Mutating an antibody Fv against a RelE/ParE family toxin

The target is a type II toxin-antitoxin system RelE/ParE family toxin from Embleya hyalina.

Target sequence: MSYAVAYAPAAEVELRRLGPDPLRAFERGMGVLARDPYGHGSGPARAGYEDCRDATVADVVIRYEVSKSVLRVTVVRATPSPF

Starting Fv, numbered sequentially along each chain: VH: EVQLQESGPSLVKPSQTLSLTCSVTGDSVTKFLSSWIRKFPGNKLEYMGYITYNGNTDYHPSLKSRISITRDTSKNQYYLQLNSVTTEDTATYYCASSKSGVWGAGTTVTVSS VL: DIVLTQSPATLSVTPGDSVSLSCRASQSVSKLLHWYQQKSHESPRLLIKYASKLLSGIPSRFSGSGSGTDFTLSINSVETEDFGMYFCQQNSLDPVTFGGGTKLEIK

Predicted starting complex, target first:
């Protein structure tokens, strides 16, 4: 089962700044995340809120929301990470 | 395999500018985020800033007024410039790559009269 | 800035002992907490990403756990090569910050 991926406007702005090769790597990584949005490389952004999560995808730290009822992952924030 | 090596002076006088070079081998500096970190006496680590794939920079707020990170893609190098140094800037300086968490071996800089 | 507090500052053990190193964050960093080892005159070596993901080539005696604010690095049956400094690091919120370190030394 794979979730559809959507982006909030603020996240789209940051992702457009990556350039072609990093953006392709990010998109591949989001494909992996979309197949398992609760995977080991992610965690809840706050205790008790399992569907608001942080992860690192291809050198980008993201915050995303999982909407199980519509099988959607919405990336709400994206920030390049040096680590 | 990406490898990083720092170079520059080991001694800098107060009020001068500290300039360091990170030489990168094994992949292009344009393919990862390139950062500087320093370790003070007493083992405190401080992230200083990075330069992105496209040359944009981000700096630790406490250093923003006196730090500059630049690069030369033709030499596959990136640079740290820290202005107006004091003895409190004495540290071991590391360059690091976002790719696989790789760091250089570090270079120790002493700021002293 | 997110403060990472590591305890104990120094841990003296005999090879073969099992140990746990603590890292506590001043606010939640979710699972974006990573562990490094640094031996004298060497660069830091990344051991664990995302609280619990052991990197390739790192011995299985190392493990990590935690989420949010409380994190643990465990070493099951310490070997002589394991002595050195251990740092936690978060990249959940800017700026990236590091813990003050735990020195693992021979008793």
């Amino acid at each position: 089962m794979s979730y559809a991926v959507a982006y909030a406007p603020a996240a789209e702005v940051e992702l457009r700044r990556l350039g072609p090769d990093p953006l392709r790597a990010f998109e591949r990584g989001m494909g992996v995340l979309a197949r398992d949005p609760y995977g080991h490389g992610s965690g809840p952004a706050r205790a008790g809120y399992e569907d608001c999560r942080d992860a690192t995808v291809a050198d980008v730290v993201i915050r995303y929301e999982v909407s199980k009822s519509v099988l959607r992952v919405t990336v709400v924030r994206a920030t390049p990470s040096p680590f | 395999e990406v490898q990083l090596q720092e170079s520059g002076p080991s001694l800098v006088k107060p009020s001068q500018t500290l300039s360091l070079t990170c030489s990168v081998t094994g992949d292009s500096v344009t393919k990862f985020l390139s950062s500087w970190i320093r370790k003070f006496p007493g083992n405190k680590l401080e992230y200083m800033g990075y330069i992105t794939y496209n040359g944009n920079t981000d700096y630790h707020p406490s250093l923003k007024s006196r730090i500059s990170i630049t690069r030369d893609t033709s030499k596959n190098q990136y640079y740290l410039q820290l202005n107006s140094v004091t003895t409190e800037d004495t540290a071991t300086y590391y360059c690091a790559s976002s790719k696989s968490g790789v760091w250089g071996a570090g270079t120790t800089v002493t700021v002293s009269s | 800035d997110i403060v990472l507090t590591q305890s104990p500052a120094t841990l003296s053990v005999t090879p073969g002992d099992s140990v746990s190193l603590s890292c506590r964050a001043s606010q939640s960093v979710s699972k974006l907490l990573h562990w490094y080892q640094q031996k004298s005159h060497e660069s830091p070596r990344l051991l664990i990403k995302y609280a619990s993901k052991l990197l390739s080539g790192i011995p299985s005696r190392f493990s990590g756990s935690g989420s949010g604010t409380d994190f643990t690095l465990s070493i099951n049956s310490v070997e002589t090569e394991d002595f050195g400094m251990y740092f936690c690091q978060q990249n959940s919120l800017d700026p990236v910050t590091f813990g003050g370190g735990t020195k693992l030394e021979i008793k």

All structures and binding effects described here are predicted by computation, and none has been measured.

The first mutant, light K31N, is expected to reduce affinity relative to the starting design, which stays the reference. Light Lys31 in CDR-L1 lies against Ser42 in a target loop, whereas with asparagine the model finds no reliable placement. The reach or charge of lysine may matter, but the contacts cannot say which.

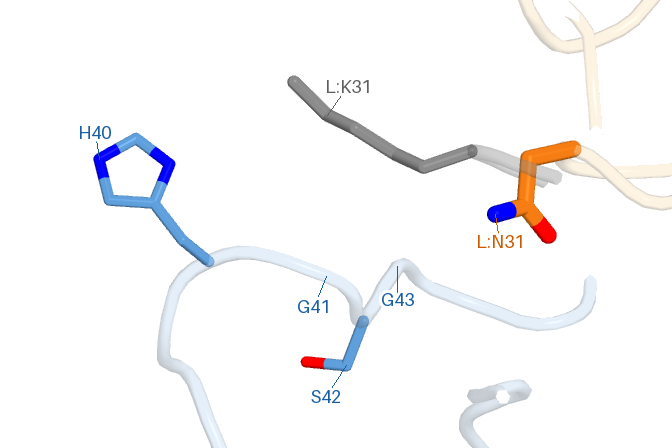
Light K31N beside target residues His40 to Gly43, with the old side chain gray, the new one orange and the target blue. Each close-up shows one of several predicted models, with close polar atoms joined by dashes; the discussion ignores those that don't recur across predictions.

Heavy Y53N is less likely to bind, by the model, and is dropped. The ring of heavy Tyr53 in CDR-H2 rests against target Leu18 and Pro22. The asparagine mutant has an uncertain pose, plausibly because a small amide cannot cover this nonpolar patch.

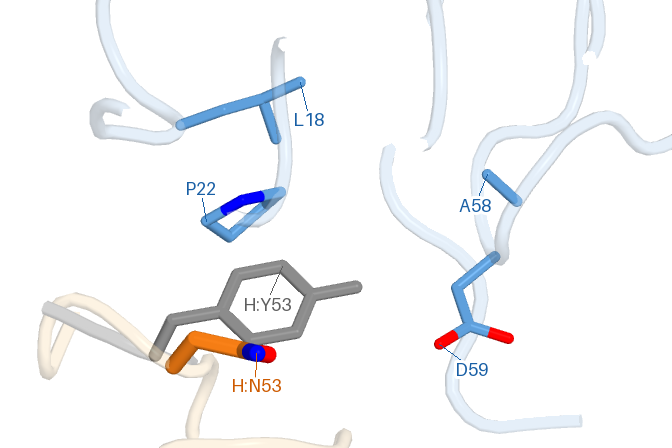
Heavy Y53N laid onto the earlier pose, with target Leu18, Pro22, Ala58 and Asp59.

Heavy S98N with light L32N/P95T is expected to enhance affinity greatly and becomes the reference. In CDR-H3, heavy Ser98 hydrogen-bonds to target Asp59 and touches Pro82. Asparagine bonds instead to the backbone of target Ser81 and meets both Pro82 and the terminal Phe83. Light Asn32 trades leucine's contacts with target Asp54, Ala55 and Val61 for a hydrogen bond to Thr56, while light position 95 makes no lasting contact either way. Nearby, light Ser30 gains hydrogen bonds to the backbone of target Gly43 and Asp54, and light Leu93 reaches target Val61. Better polar pairing may explain the gain, but no single mutation can be credited.

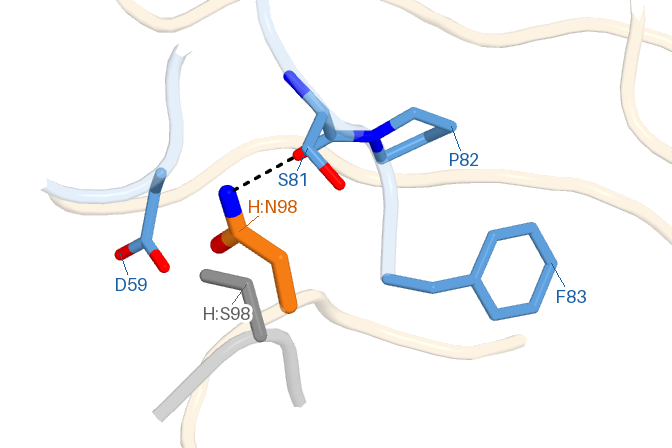
Heavy S98N with target Asp59, Ser81, Pro82 and Phe83.

Light Q89F/S92W/L93Q, all in CDR-L3, lowers predicted affinity and is set aside. Light Phe89 adds target Pro82 to glutamine's contact with Phe83. Light Trp92, replacing a serine that only grazes target Val61, meets Arg63 and Thr79 and bonds through its backbone to Arg77. However, light Gln93 gives up leucine's hold on target Val61, Ile62, Arg63 and Arg77. The pose shifts, separating heavy Leu33 from target Pro80 and breaking the bonds from heavy Asn54 to target Arg17 and light Ser30 to target Gly43. The added aromatic contacts apparently do not repay these losses.

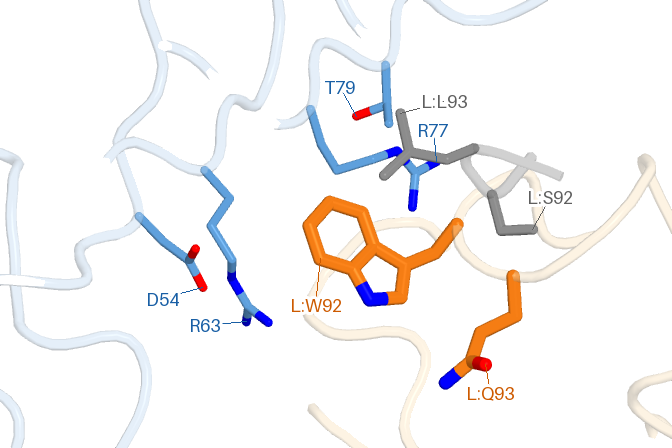
Light L93Q and S92W, with the old binder laid onto the new pose, beside target Asp54, Arg63, Arg77 and Thr79.

By the model, heavy Y50S is more likely to bind, and it takes over as the reference. Heavy Tyr50 in CDR-H2 presses against target Pro82, which serine only brushes. Less contact does not itself explain a gain, though the ring may have been crowding the target's tail.

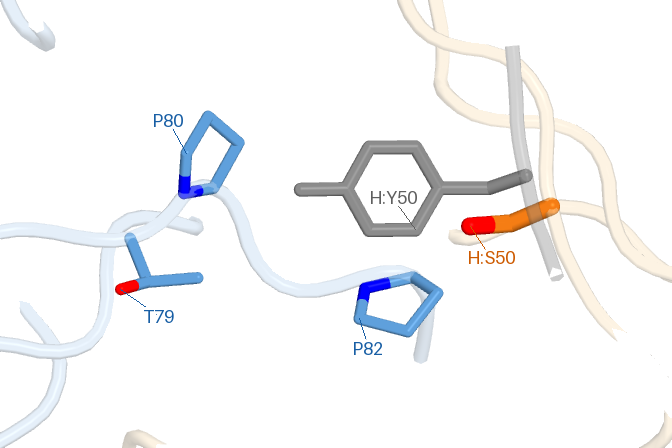
Heavy Y50S with target Thr79, Pro80 and Pro82.

A large drop in affinity is predicted for heavy S97G with light S30R/D94T, so the reference stands. Heavy position 97 remains marginal to the interface. Light Arg30 still touches target Asp54 but lacks serine's hydrogen bonds to the Gly43 and Asp54 backbone, and light Thr94 loses aspartate's salt bridge to target Arg77. Despite some new contacts elsewhere, heavy Leu33, heavy Asn54 and light Lys31 also lose partners. The missing polar bonds are likely causes, although their shares cannot be separated.

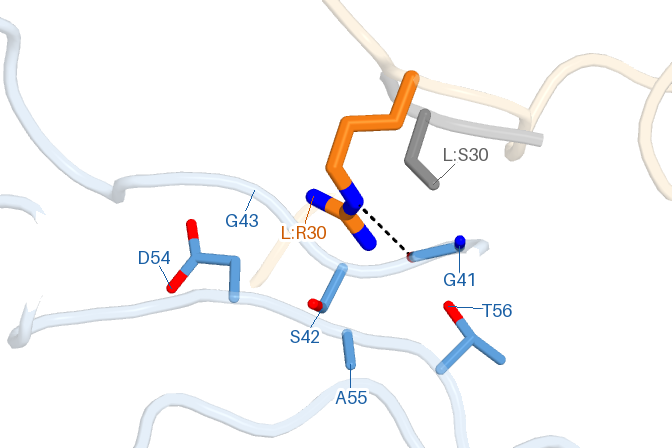
Light S30R, with the old binder laid onto the new pose, beside target Gly41 to Gly43 and Asp54 to Thr56.

Heavy L33M with light Y50P/N91S leaves expected affinity about the same and is not kept. In CDR-H1, heavy Met33 retains leucine's contacts with target Pro80 and Pro82 and adds Ser81. Light Pro50 loses tyrosine's contact with target Thr56, and light Ser91 loses asparagine's hydrogen bond to target Ser81. Meanwhile heavy Ser35, light His34 and light Lys49 newly engage target Phe83, so gains and losses may cancel.

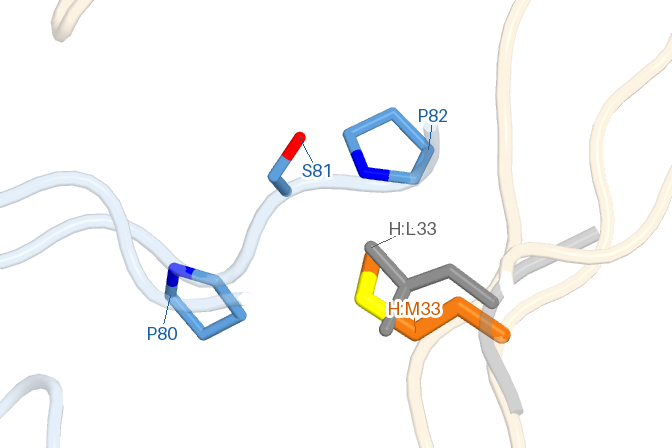
Heavy L33M with target Pro80, Ser81 and Pro82.

Light S30D is far less likely to bind, by the model, and is discarded. Serine's bonds to the target Gly43 and Asp54 backbone give way to glancing contacts, and light Lys31 leaves target Gly41. Repulsion from target Asp54 may contribute, but the oppositely charged arginine loses the same bonds, suggesting that the site needs a small hydroxyl.

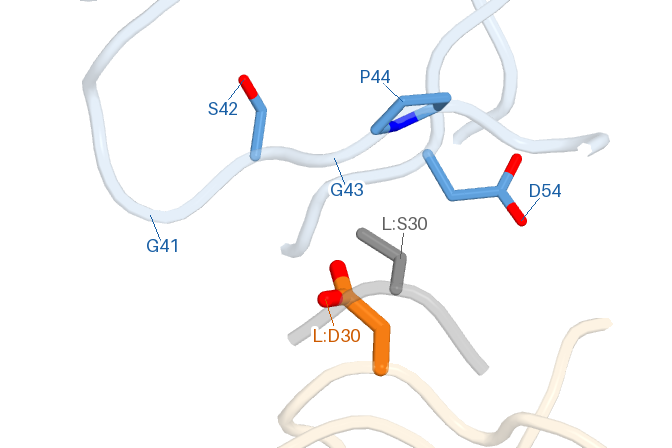
Light S30D with target Gly41 to Pro44 and Asp54.

Heavy Y53F is expected to reduce affinity, so tyrosine stays. Phenylalanine keeps the contact with target Pro22 but loses Leu18. A ring alone seems insufficient, and the hydroxyl may extend or position it across the patch.

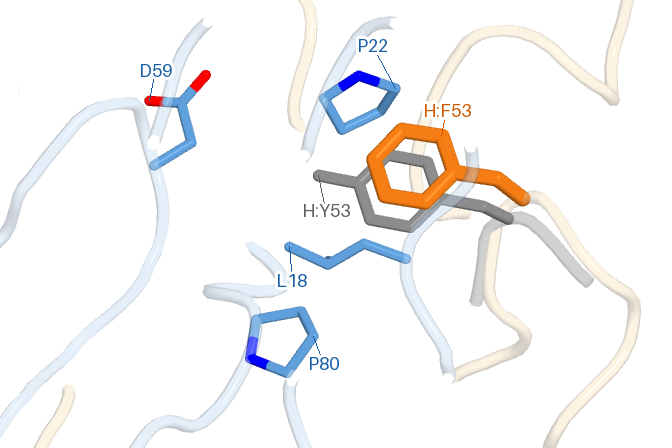
Heavy Y53F with target Leu18, Pro22, Asp59 and Pro80.

For heavy L33Q with light L93F/D94R, predicted affinity falls sharply, and the reference is unchanged. Heavy Gln33 keeps target Pro82 but loses Pro80. Light Phe93 preserves leucine's contacts and adds target Asp54. Light Arg94 exchanges the salt bridge to target Arg77 for one to Glu14, which brings it near the like charge of Arg17. Light Ser30 also loses its bond to target Asp54. The charge reversal is a plausible culprit, but it is not tested alone.

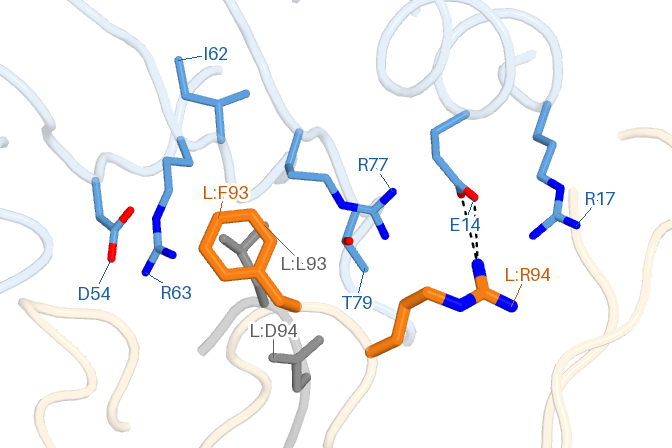
Light L93F and D94R with target Glu14, Arg17, Asp54, Ile62, Arg63, Arg77 and Thr79.

Light N91V is expected to enhance affinity and is adopted as the reference. Asparagine's hydrogen bond to target Ser81 is replaced by valine's contact with the Phe83 ring, which also gains heavy Ser35 and loses light Phe98 as neighbors. Since the earlier mutant with serine here loses that bond at no net cost, a nonpolar wall for the ring seems the better use of this position.

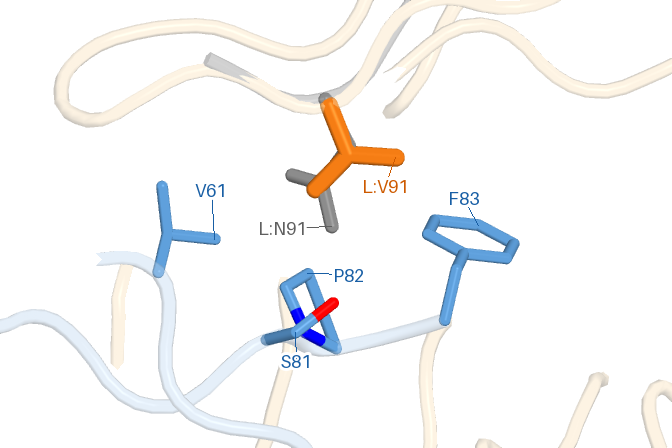
Light N91V with target Val61, Ser81, Pro82 and Phe83.

With light S92D, the Fv is less likely to bind, by the model, and serine is retained. Both side chains merely skim target Val61, so the contacts do not explain the decline.

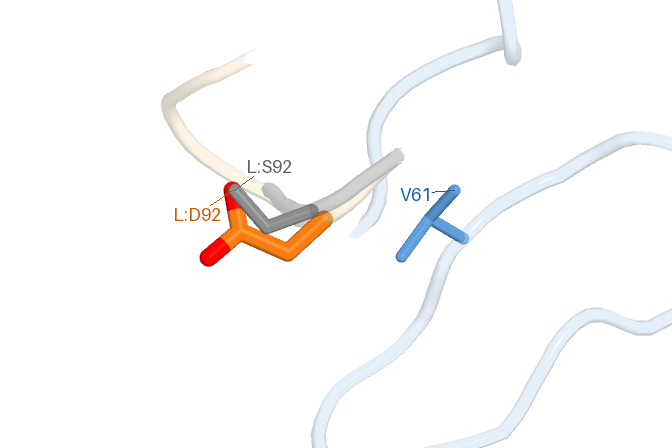
Light S92D with target Val61.

Heavy L33P weakens predicted binding and is not carried forward. Proline touches target Ser81 in place of Pro80 and Pro82, and heavy Asn54 loses its bond to the target Arg17 backbone. Together with the methionine and glutamine mutants, this suggests a need for a nonpolar side chain long enough to span both target prolines.

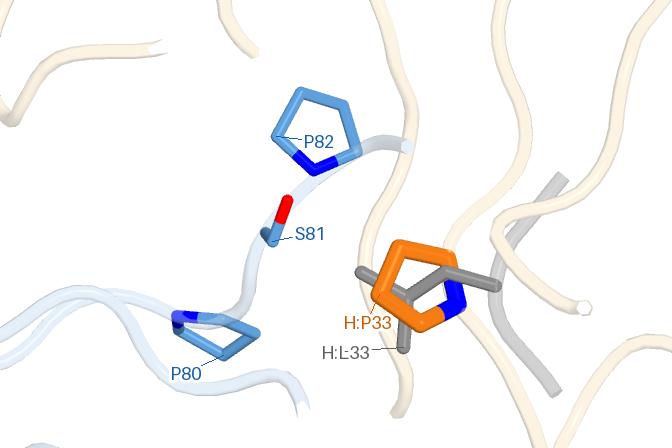
Heavy L33P with target Pro80, Ser81 and Pro82.

Higher affinity is expected from light S28L, which becomes the reference. Light Ser28 in CDR-L1 hydrogen-bonds to the backbone of target Pro44, whereas leucine lies against Arg46 and Ala47 farther along that loop. Covering alanine and perhaps the aliphatic stem of arginine may be worth more than a bond that water can also supply.

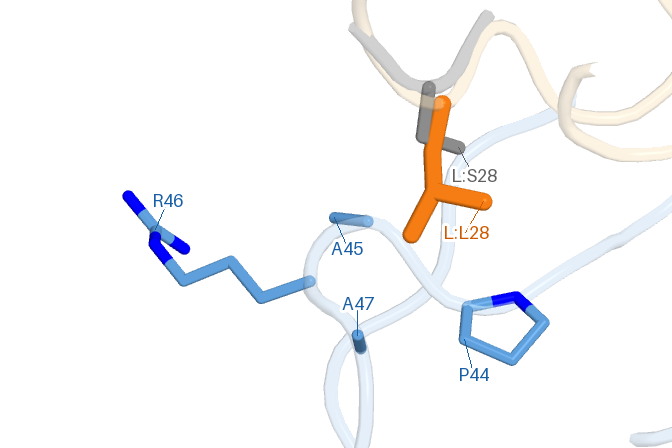
Light S28L with target Pro44, Ala45, Arg46 and Ala47.

The model finds heavy S35T/Y53R with light L28H much less likely to bind, and the reference holds. Heavy Thr35 keeps serine's bond to the target Pro82 backbone and its contact with Phe83. Light His28 touches target Pro44 through Ala47 and restores the Pro44 bond. Heavy Arg53 loses target Leu18, and light Lys49 loses its bond to the target Phe83 backbone. The Leu18 loss echoes heavy Y53F, though blame cannot be assigned to one mutation.

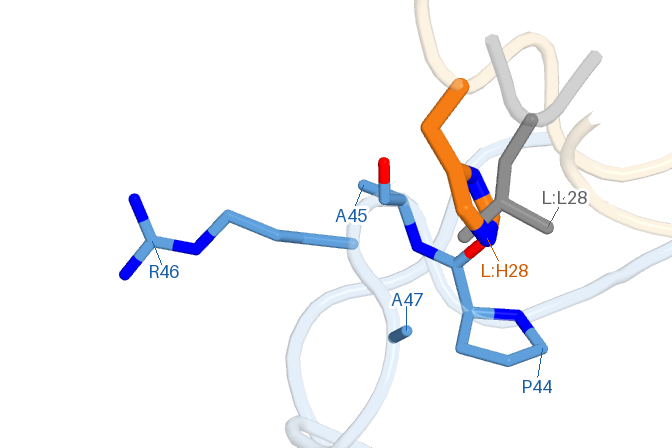
Light L28H with target Pro44, Ala45, Arg46 and Ala47.

Heavy S50A makes no appreciable difference to predicted affinity, so serine remains. Both residues only brush target Pro82, although heavy Ser35 loses its contacts with target Pro82 and Phe83. Small size at heavy position 50 appears to matter more than the hydroxyl.

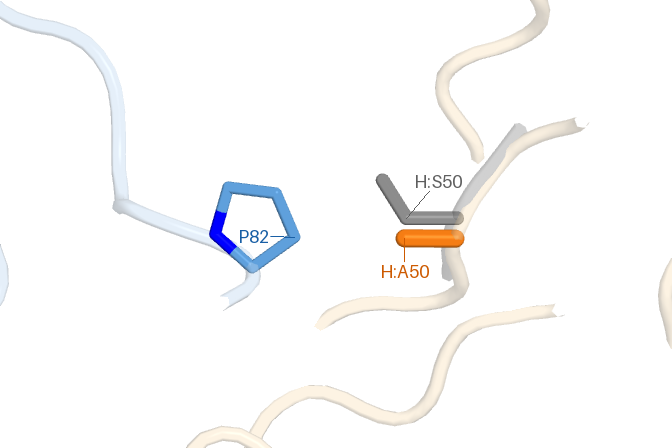
Heavy S50A with target Pro82.

The best design overall carries heavy Y50S/S98N and light S28L/L32N/N91V/P95T. Its interface is confidently modelled, and it is expected to bind far better than the starting Fv.

Final sequence: VH: EVQLQESGPSLVKPSQTLSLTCSVTGDSVTKFLSSWIRKFPGNKLEYMGSITYNGNTDYHPSLKSRISITRDTSKNQYYLQLNSVTTEDTATYYCASNKSGVWGAGTTVTVSS VL: DIVLTQSPATLSVTPGDSVSLSCRASQLVSKNLHWYQQKSHESPRLLIKYASKLLSGIPSRFSGSGSGTDFTLSINSVETEDFGMYFCQQVSLDTVTFGGGTKLEIK

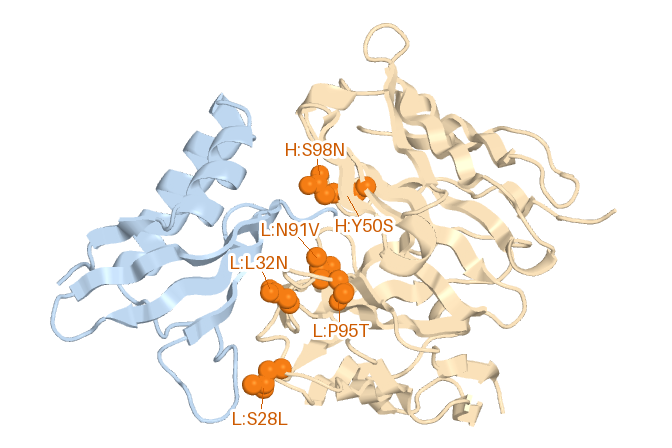
The final complex, with the target pale blue, the binder pale orange and side chains that differ from the start as orange spheres.

The predictions favor a binder that encloses the target's Pro80 to Phe83 tail between its two chains. Heavy Ile37, Tyr47 and Trp103 and light Gln89, Val91 and Val96 surround target Phe83, while heavy Ser35, heavy Asn98 and light Lys49 bond to the tail's backbone. Heavy position 33 suits a long nonpolar side chain, heavy 50 a small one and light 91 a compact nonpolar one.

Beyond the tail, the model prefers tyrosine at heavy 53 over target Leu18 and Pro22, and leucine at light 28 against target Arg46 and Ala47. Light Ser30 and Lys31 hold the target's Gly41 to Gly43 loop, with Ser30 also bonding to Asp54. Evidence from combined mutations supports light Asn32 facing target Thr56, light Leu93 on the Val61 to Arg63 strand and light Asp94 paired with target Arg77. The predictions argue against charge at light 30, asparagine at light 31, aspartate at light 92, proline at heavy 33, a bulky ring at heavy 50 and each tested replacement for heavy Tyr53.